The target is a DUF86 domain-containing protein from Flavobacteriales.

Target sequence: MKHNLGNLERINHILDAIEKIEIITENISMETFNSNMEKYLSVERLLEIIGEAANHISEEVLYDEDNSTPWKLIIGLRNILSHEYFRVDSKTIYQLATKDIVPLKKEILRIKNKLENN

Starting nanobody, numbered sequentially rather than by an antibody scheme: EVQLLESGGGLVQPGGSLRLSCAASGFFDYLLQMSWVRQAPGKGPEWVSGISYDGGSTYYADSVKGRFTISRDNSKNTLYLQMNSLRAEDTAVYYCAKGLRLYSAFLEIYRGQGTLVTVSS

Backbone model:
Amino acid sequence: MKHNLGNLERINHILDAIEKIEIITENISMETFNSNMEKYLSVERLLEIIGEAANHISEEVLYDEDNSTPWKLIIGLRNILSHEYFRVDSKTIYQLATKDIVPLKKEILRIKNKLENN
Amino acid sequence: EVQLLESGGGLVQPGGSLRLSCAASGFFDYLLQMSWVRQAPGKGPEWVSGISYDGGSTYYADSVKGRFTISRDNSKNTLYLQMNSLRAEDTAVYYCAKGLRLYSAFLEIYRGQGTLVTVSS
């Protein structure tokens, strides 16, 4: 049985965080993002939430297919962002939020559809 | 505290070779990879190459693939970049960095002070 209500809830937390990141970064330049502490700190927190939620999803669900999604690194984001926050620059956060979030969202939606149809 | 110290930079003619070293000390997060990043005068930083913690996987930017080789010696906590067939466009300050690459972004956590490589006649 592939149904797992707890895994689906955590998948939805990730998707919600991604969608909030998309709203915050909509039509924003790197320069504007870098100068807006409220935006880049909010995105940092949302990336931490993604890592925390992913850490609570079973490996069976995350690794159901052999793919290139770097789940161990995504899960590790929380520790890195909370432990080394003073070393992480906003330009890198911008790149994560505007470019790397795209393939992650695609994978989360794939997993969500699979869990909902089983 | 994590410290990264690059060495081996210098002046070299086009077509020449140079080997950079990075001595690492301090605590390491097992999940972080080691990378070389370069910054040419007046330009933004460019990720050049990376290697997984265990040395099992190596990665290269297209601009250096086939010419540069990254390696590490875990017993000495040292990262290397062998640069062959150097071109003027490779002129830059080269930094050793420790961080994390997801898809396209390299989340740099630690960076050294850099070593200058100049390729010119």
């Amino acid at each position: 049985m592939k149904h797992n209500l707890g895994n689906l809830e955590r998948i939805n937390h990730i998707l919600d965080a991604i969608e909030k990141i998309e709203i915050i970064t909509e039509n924003i330049s790197m320069e504007t993002f870098n100068s807006n502490m409220e935006k880049y700190l909010s995105v940092e927190r949302l990336l931490e939430i993604i890592g925390e939620a992913a850490n609570h999803i079973s490996e069976e669900v995350l690794y159901d297919e052999d793919n290139s999604t770097p789940w161990k690194l995504i899960i590790g984001l929380r520790n890195i962002l909370s432990h080394e926050y003073f070393r992480v620059d906003s330009k890198t956060i911008y790149q994560l939020a505007t470019k790397d979030i795209v393939p992650l969202k695609k994978e989360i939606l794939r997993i969500k559809n699979k869990l909902e149809n089983n | 505290e994590v410290q990264l110290l690059e060495s081996g930079g210098g002046l070299v003619q086009p077509g020449g070779s140079l080997r950079l070293s990075c001595a690492a000390s301090g605590f390491f997060d097992y999940l972080l990879q080691m990378s070389w990043v370069r910054q040419a005068p007046g330009k933004g930083p460019e990720w050049v190459s990376g290697i997984s913690y265990d040395g099992g996987s190596t990665y290269y930017a297209d601009s250096v693939k086939g010419r540069f080789t990254i390696s590490r010696d875990n017993s000495k906590n040292t990262l290397y970049l062998q640069m062959n067939s150097l071109r003027a466009e490779d002129t830059a300050v080269y930094y050793c960095a420790k961080g994390l690459r997801l898809y396209s972004a390299f989340l740099e956590i630690y960076r050294g002070q850099g070593t200058l490589v100049t390729v010119s006649s």

Every structure and binding outcome here comes from prediction, not measurement.

Would you expect the nanobody mutations R101Q, F106L and Y110F, all in CDR3, to loosen its hold on the target?

Result: Yes, the predicted hold loosens. Neither design can be placed reliably on the target, so contacts cannot explain the difference. The starting design remains the parent sequence, the best so far and the base for the next step.

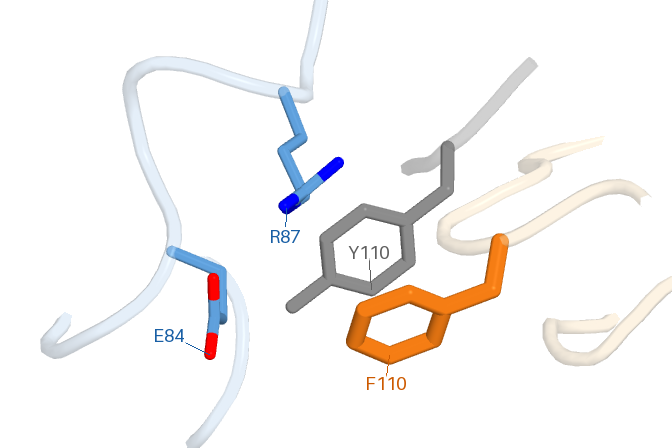
Y110F near target E84 and R87, with the old side chain gray, the new one orange and target residues blue. The close-ups each come from a single predicted structure, whose polar contacts are dashed; the discussion ignores those that don't recur across predictions.

Judge the CDR3 variant L102F, L107V and I109V: does predicted binding drop?

Result: No, it climbs in the model, and this becomes the parent sequence. A well-defined pose emerges. Binder F102 rests on the target's helical residues L73, I74, L77 and L96. Binder V107 meets target L77, I80, V88 and L96, while V109 meets target I80 and F86. An aromatic ring and compact valines plausibly fit this hydrophobic surface well, though no single mutation can take the credit.

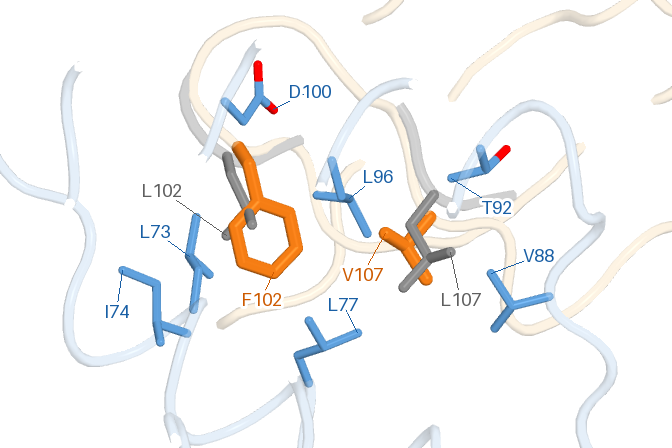
L102F and L107V among target L73, I74, L77, V88 and L96.

Would F102N, A105K, V107L and Y110I in CDR3 tighten or loosen the modelled grip?

Result: Loosen it greatly, by prediction, and the pose becomes uncertain. Polar asparagine replaces the ring on the hydrophobic patch, and a long, charged lysine replaces the alanine beside target Q95 and L96. Either could be costly, as could enlarging V107 or removing the tyrosine that lies on target F86. The parent sequence stays.

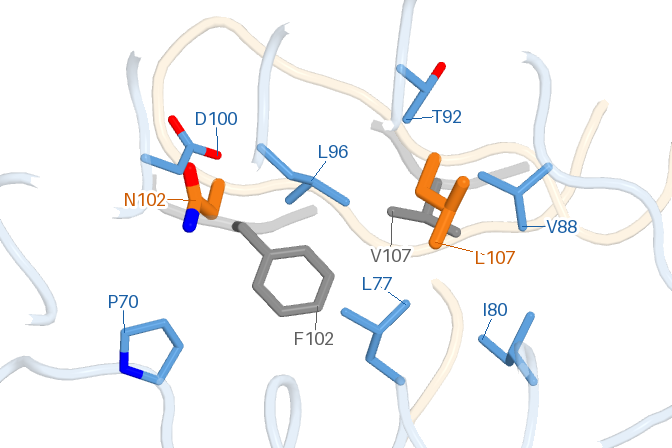
F102N and V107L laid onto the parent's pose, near target L77, I80, V88 and L96.

Is it true that S104H, V107Y and V109W in CDR3 would leave predicted binding unaffected?

Result: No, computed binding drops sharply, with no dependable pose. In the parent sequence, which is kept, S104 hydrogen-bonds to target Q95 and D100, and both valines touch target I80. Large rings may not fit where the valines sit, and histidine may disturb those bonds.

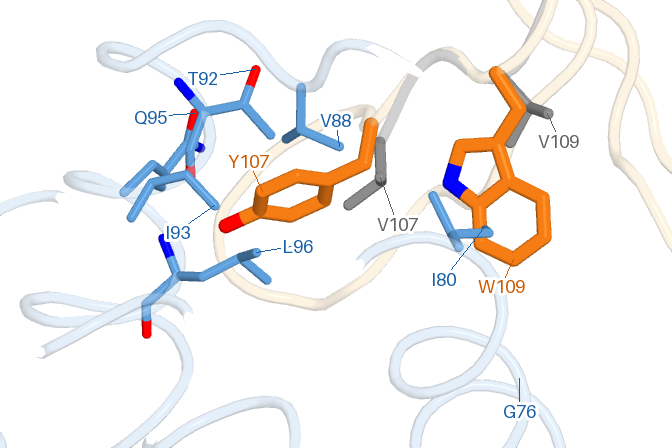
V107Y and V109W laid onto the parent's pose, near target I80, V88 and L96.

Would you expect L31I in CDR1, with Y103R, S104D and E108D in CDR3, to loosen the hold?

Result: Yes, the predicted hold is far looser, and the variant, which has no clear placement, is set aside. In the parent, L31 touches target L73, Y103 lies against target P70, D100, P103 and L104, and E108 only grazes target R87. Aspartate at binder position 104 would face target D100, so charge repulsion is one possible cause.

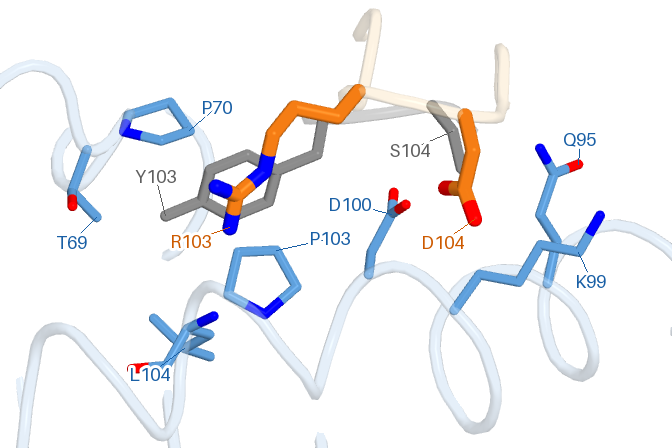
Y103R and S104D laid onto the parent's pose, near target P70, Q95, K99 and D100.

Judge the CDR3 variant L100F, F102L and Y103L: does modelled binding drop?

Result: Yes, it is predicted to drop steeply, and the pose is unresolved. Binder L100 lies against target G76 and I80, where a ring could be crowded. Meanwhile, the leucines at 102 and 103 offer less packing surface than the rings they replace. Staying hydrophobic is apparently not enough, and the parent sequence stands.

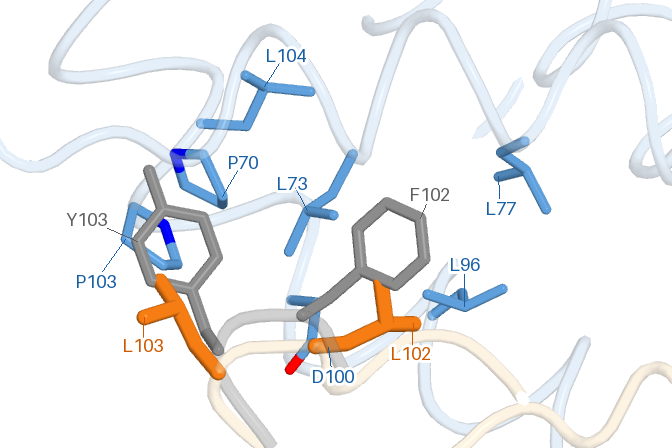
F102L and Y103L laid onto the parent's pose, near target P70, L73, L77 and L96.

Would Y103V, S104N and A105V in CDR3 tighten or loosen the predicted grip?

Result: Loosen it by a wide margin in the model, leaving no trustworthy pose. Each original residue hydrogen-bonds through its backbone to target D100. Valine branches close to the backbone and might distort this arrangement, though the asparagine could also contribute. The parent sequence is unchanged.

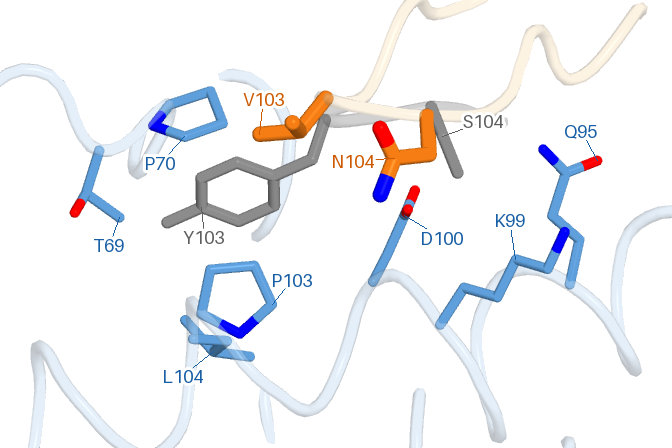
Y103V and S104N laid onto the parent's pose, near target P70, Q95 and D100.

Is it true that S104F alone, in CDR3, would leave computed binding unaffected?

Result: No, predicted binding rises, and S104F joins the parent sequence. The serine's hydrogen bonds to target Q95 and its side-chain bond to D100 go, but phenylalanine keeps the backbone bond to D100 and lies against target K99 and D100. Lysine's long hydrocarbon stem can support a ring, which may outweigh the lost polar bonds.

The neighbours adjust too. Binder L100 gains target L73, while Y103 stops packing against target D100 and L104, and A105 leaves target Q95.

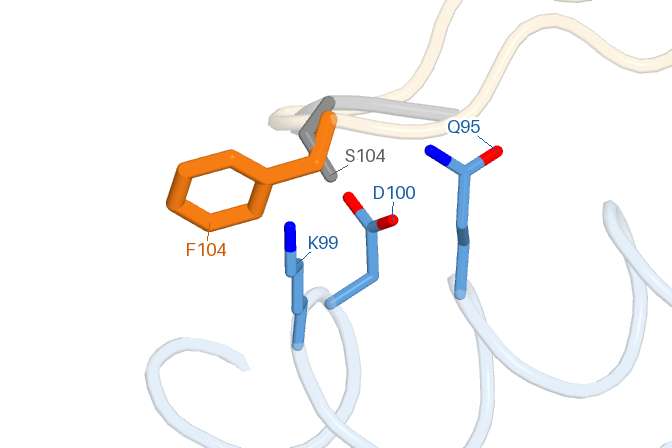
S104F beside target Q95, K99 and D100.

Would you expect Y30E in CDR1, with Y103P and A105S in CDR3, to loosen the hold?

Result: No, the predicted hold tightens, and all three are carried forward. Binder S105 keeps alanine's contact with target L96 and its backbone bond to D100, and its hydroxyl adds a hydrogen bond to that same aspartate. Packing is also gained between binder V107 and target L96, and between binder Y110 and target F86.

These gains may offset what is lost. The new proline only brushes target D100, giving up tyrosine's backbone bond there and its packing against target P70 and P103. Binder position 30 loses a faint contact with target K72.

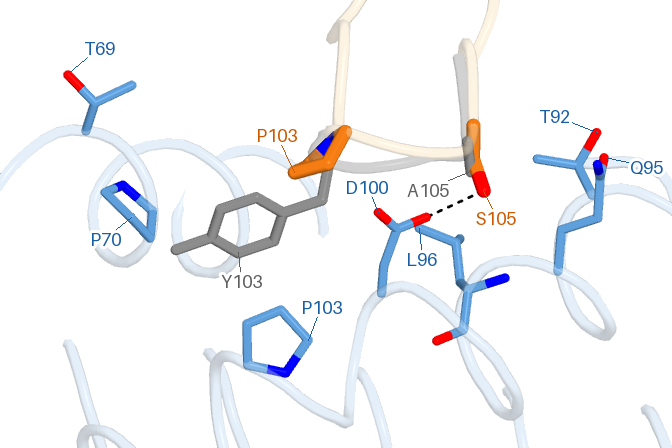
A105S and Y103P near target P70, Q95, L96 and D100.

Judge the CDR3 variant F102L, P103R and Y110F: does predicted binding drop?

Result: Yes, it falls heavily in the model, and no reliable pose remains. Binder F102 spans target L73, I74, L77, L96 and D100, a surface that leucine probably covers less well. Arginine also removes proline's constraint on the loop, and Y110, next to target F86, loses its hydroxyl. The parent sequence stays.

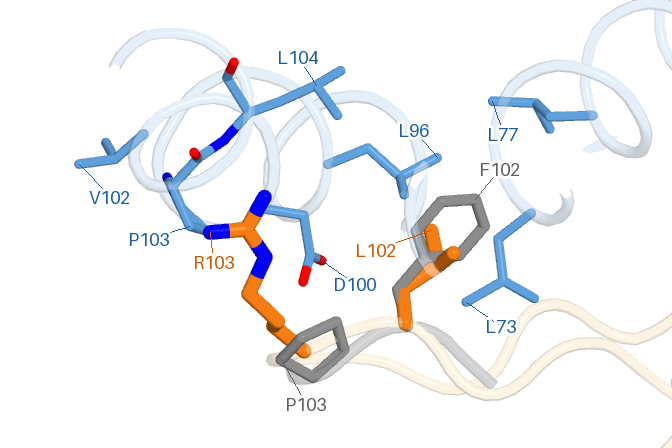
F102L and P103R laid onto the parent's pose, near target L73, L77, L96 and D100.

Would R101K, F102L, F104S and V107I in CDR3 tighten or loosen the computed grip?

Result: Loosen it greatly, by prediction, so none is kept. This time a pose survives to show the losses. Binder L102 retains target L73 and D100 but misses I74, L77 and L96. Binder I107 also loses target L77, and L31 leaves target K72. S104 regains a side-chain bond to target D100, while K101 skims target L73 as arginine does. Thinner hydrophobic packing is the likely cost.

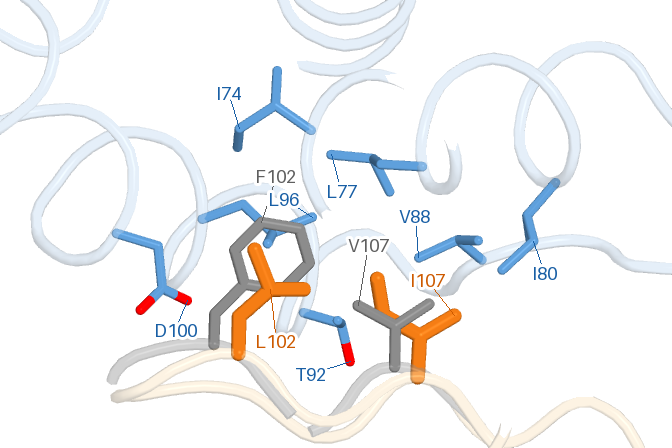
F102L and V107I among target I74, L77, V88 and L96.

Is it true that R101M, F102M and S105I in CDR3 would leave modelled binding unaffected?

Result: No, predicted binding drops, and the parent sequence stands. Binder M102 reaches target L73, I74 and L96 but not L77 or D100. I105 packs against target Q95 and L96 without serine's hydrogen bonds to D100. Binder position 101 stays marginal, and L100 loses target G76. Both reduced packing and lost hydrogen bonds may matter.

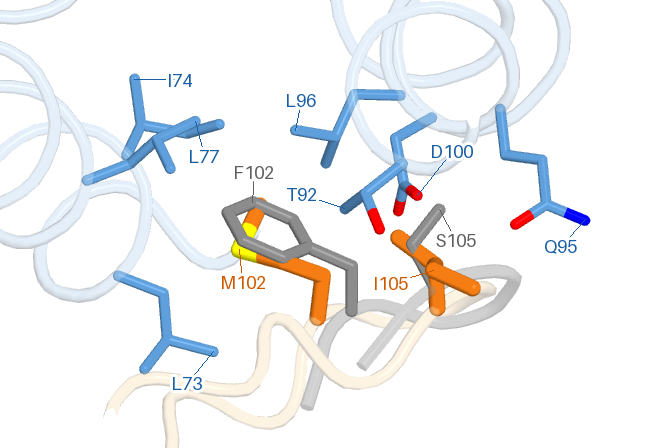
F102M and S105I among target L73, I74, Q95, L96 and D100.

Would you expect F28T in CDR1 to loosen the hold?

Result: No, the predicted hold is about the same. Neither side chain makes lasting contact with the target. Binder Y110 loses its packing against target F86, which suggests that this contact matters little. The parent sequence keeps F28 at this step.

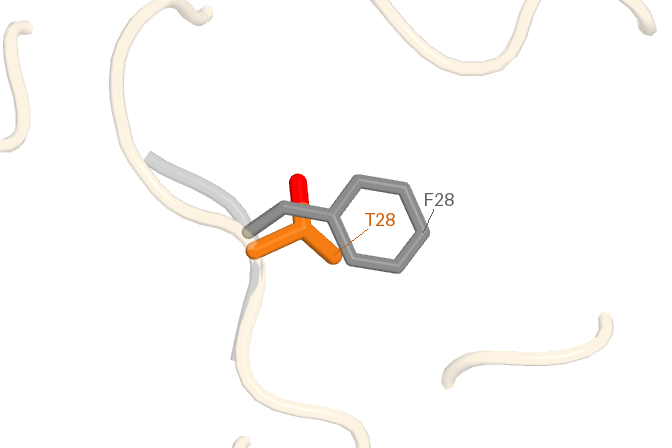
F28T, with no target residue close enough to draw.

Judge the variant with L31M in CDR1 and L100W and F102I in CDR3: does computed binding drop?

Result: Yes, a large drop is predicted, and the placement becomes unreliable. All three parent residues touch target L73, with L100 also lying along G76, L77 and I80. Tryptophan may be too bulky against that helix, and isoleucine may cover less than the F102 ring. These mutations are discarded.

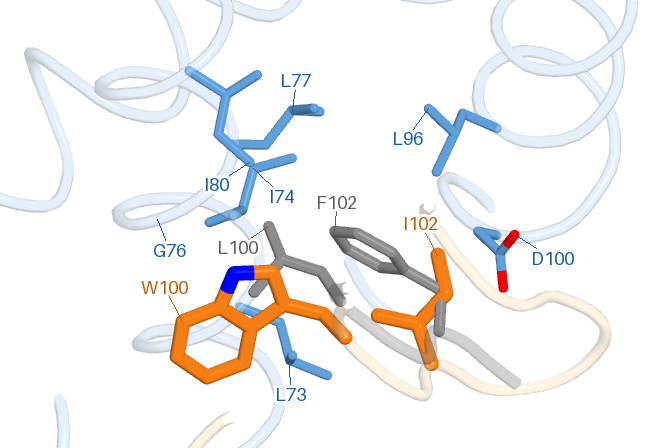
L100W and F102I laid onto the parent's pose, near target L73, G76, L77 and I80.

Would F28T and Q33I in CDR1, Y53H in CDR2 and R101K in CDR3 tighten or loosen the modelled grip?

Result: Tighten it, according to the prediction, and all four enter the parent sequence. Binder positions 28, 33 and 53 make no persistent target contact before or after, and 101 still only grazes target L73. The contacts do not explain this gain.

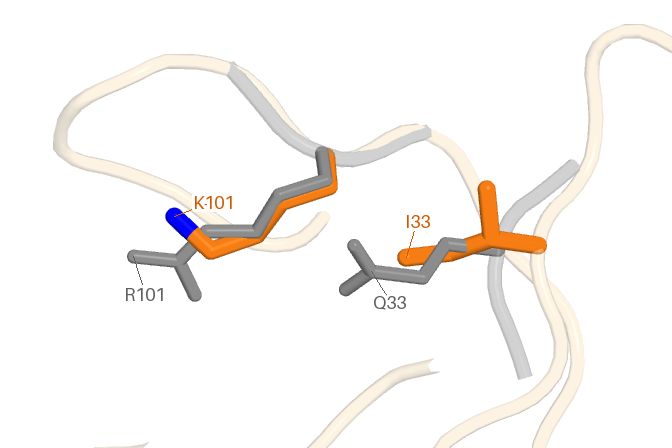
R101K and Q33I, with no target residue close enough to draw.

Is it true that F102R, F104W and V109I in CDR3 would leave predicted binding unaffected?

Result: No, computed binding drops sharply, without a credible pose. Arginine would bring a charge onto the hydrophobic patch around target L73, L77 and L96, which is probably costly. The other mutations add bulk beside target K99 and beside I80 and F86. The parent sequence is retained.

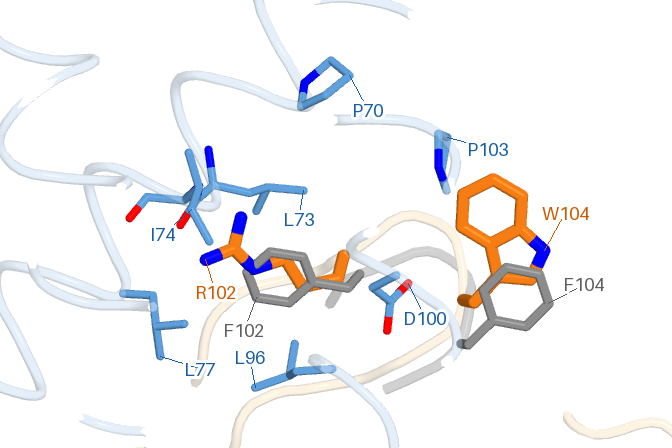
F102R and F104W laid onto the parent's pose, near target L73, L77, L96 and D100.

Would you expect F102Y, F104W, S105I and V109L in CDR3 to loosen the hold?

Result: Yes, the predicted hold loosens greatly, and the pose is again uncertain. Tyrosine would add a hydroxyl to a largely nonpolar site, while isoleucine removes the hydroxyl that bonds to target D100. Larger side chains at binder positions 104 and 109 may also fit poorly. These effects cannot be separated, and the parent sequence stays.

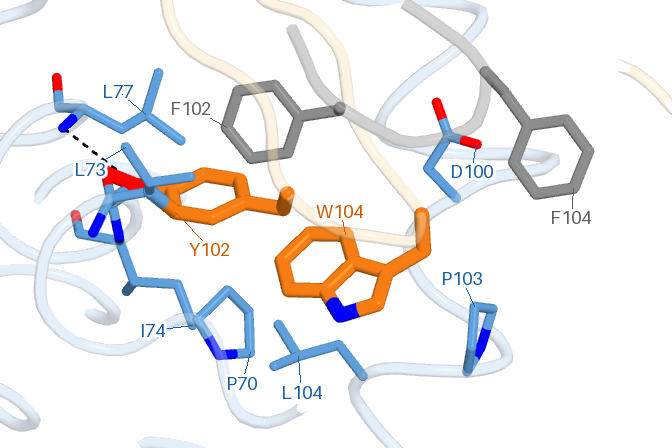
F102Y and F104W near target L73, I74, L77 and D100.

The best design overall is that parent sequence, which carries F28T, Y30E, Q33I, Y53H, R101K, L102F, Y103P, S104F, A105S, L107V and I109V. It is predicted to bind far better than the starting nanobody, with a confidently modelled interface.

Final sequence: EVQLLESGGGLVQPGGSLRLSCAASGFTDELLIMSWVRQAPGKGPEWVSGISHDGGSTYYADSVKGRFTISRDNSKNTLYLQMNSLRAEDTAVYYCAKGLKFPFSFVEVYRGQGTLVTVSS

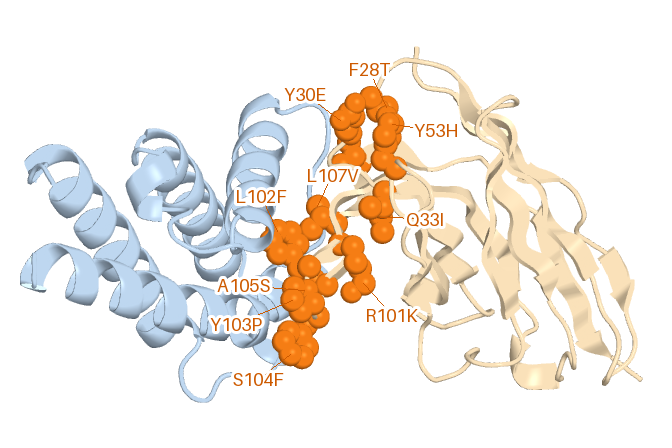
The whole final complex, with the target pale blue, the binder pale orange and side chains that differ from the start as orange spheres.

What, then, does this target want from a binder? The predictions favor a CDR3 that covers its hydrophobic surface with well-sized side chains. Phenylalanine at binder position 102 spans target L73, I74, L77 and L96. Leucine at 100 follows the target helix from L73 to I80, supported by CDR1's L31 on target K72 and L73. Compact valines complete the cover, with 107 on target L77, V88 and L96, and 109 on target I80 and F86.

At the polar edge, the predictions favor phenylalanine at binder position 104 against target K99, the only gain traced to a single mutation, and a small hydrogen-bond donor, serine, at 105. Both bond through their backbones to target D100. Binder position 103 does not need its aromatic ring.

The predictions argue against replacing F102, even with another hydrophobic residue, against enlarging binder positions 100, 105, 107 or 109, and against putting a negative charge beside target D100. Those warnings come from mutations made in groups, so each remains an inference.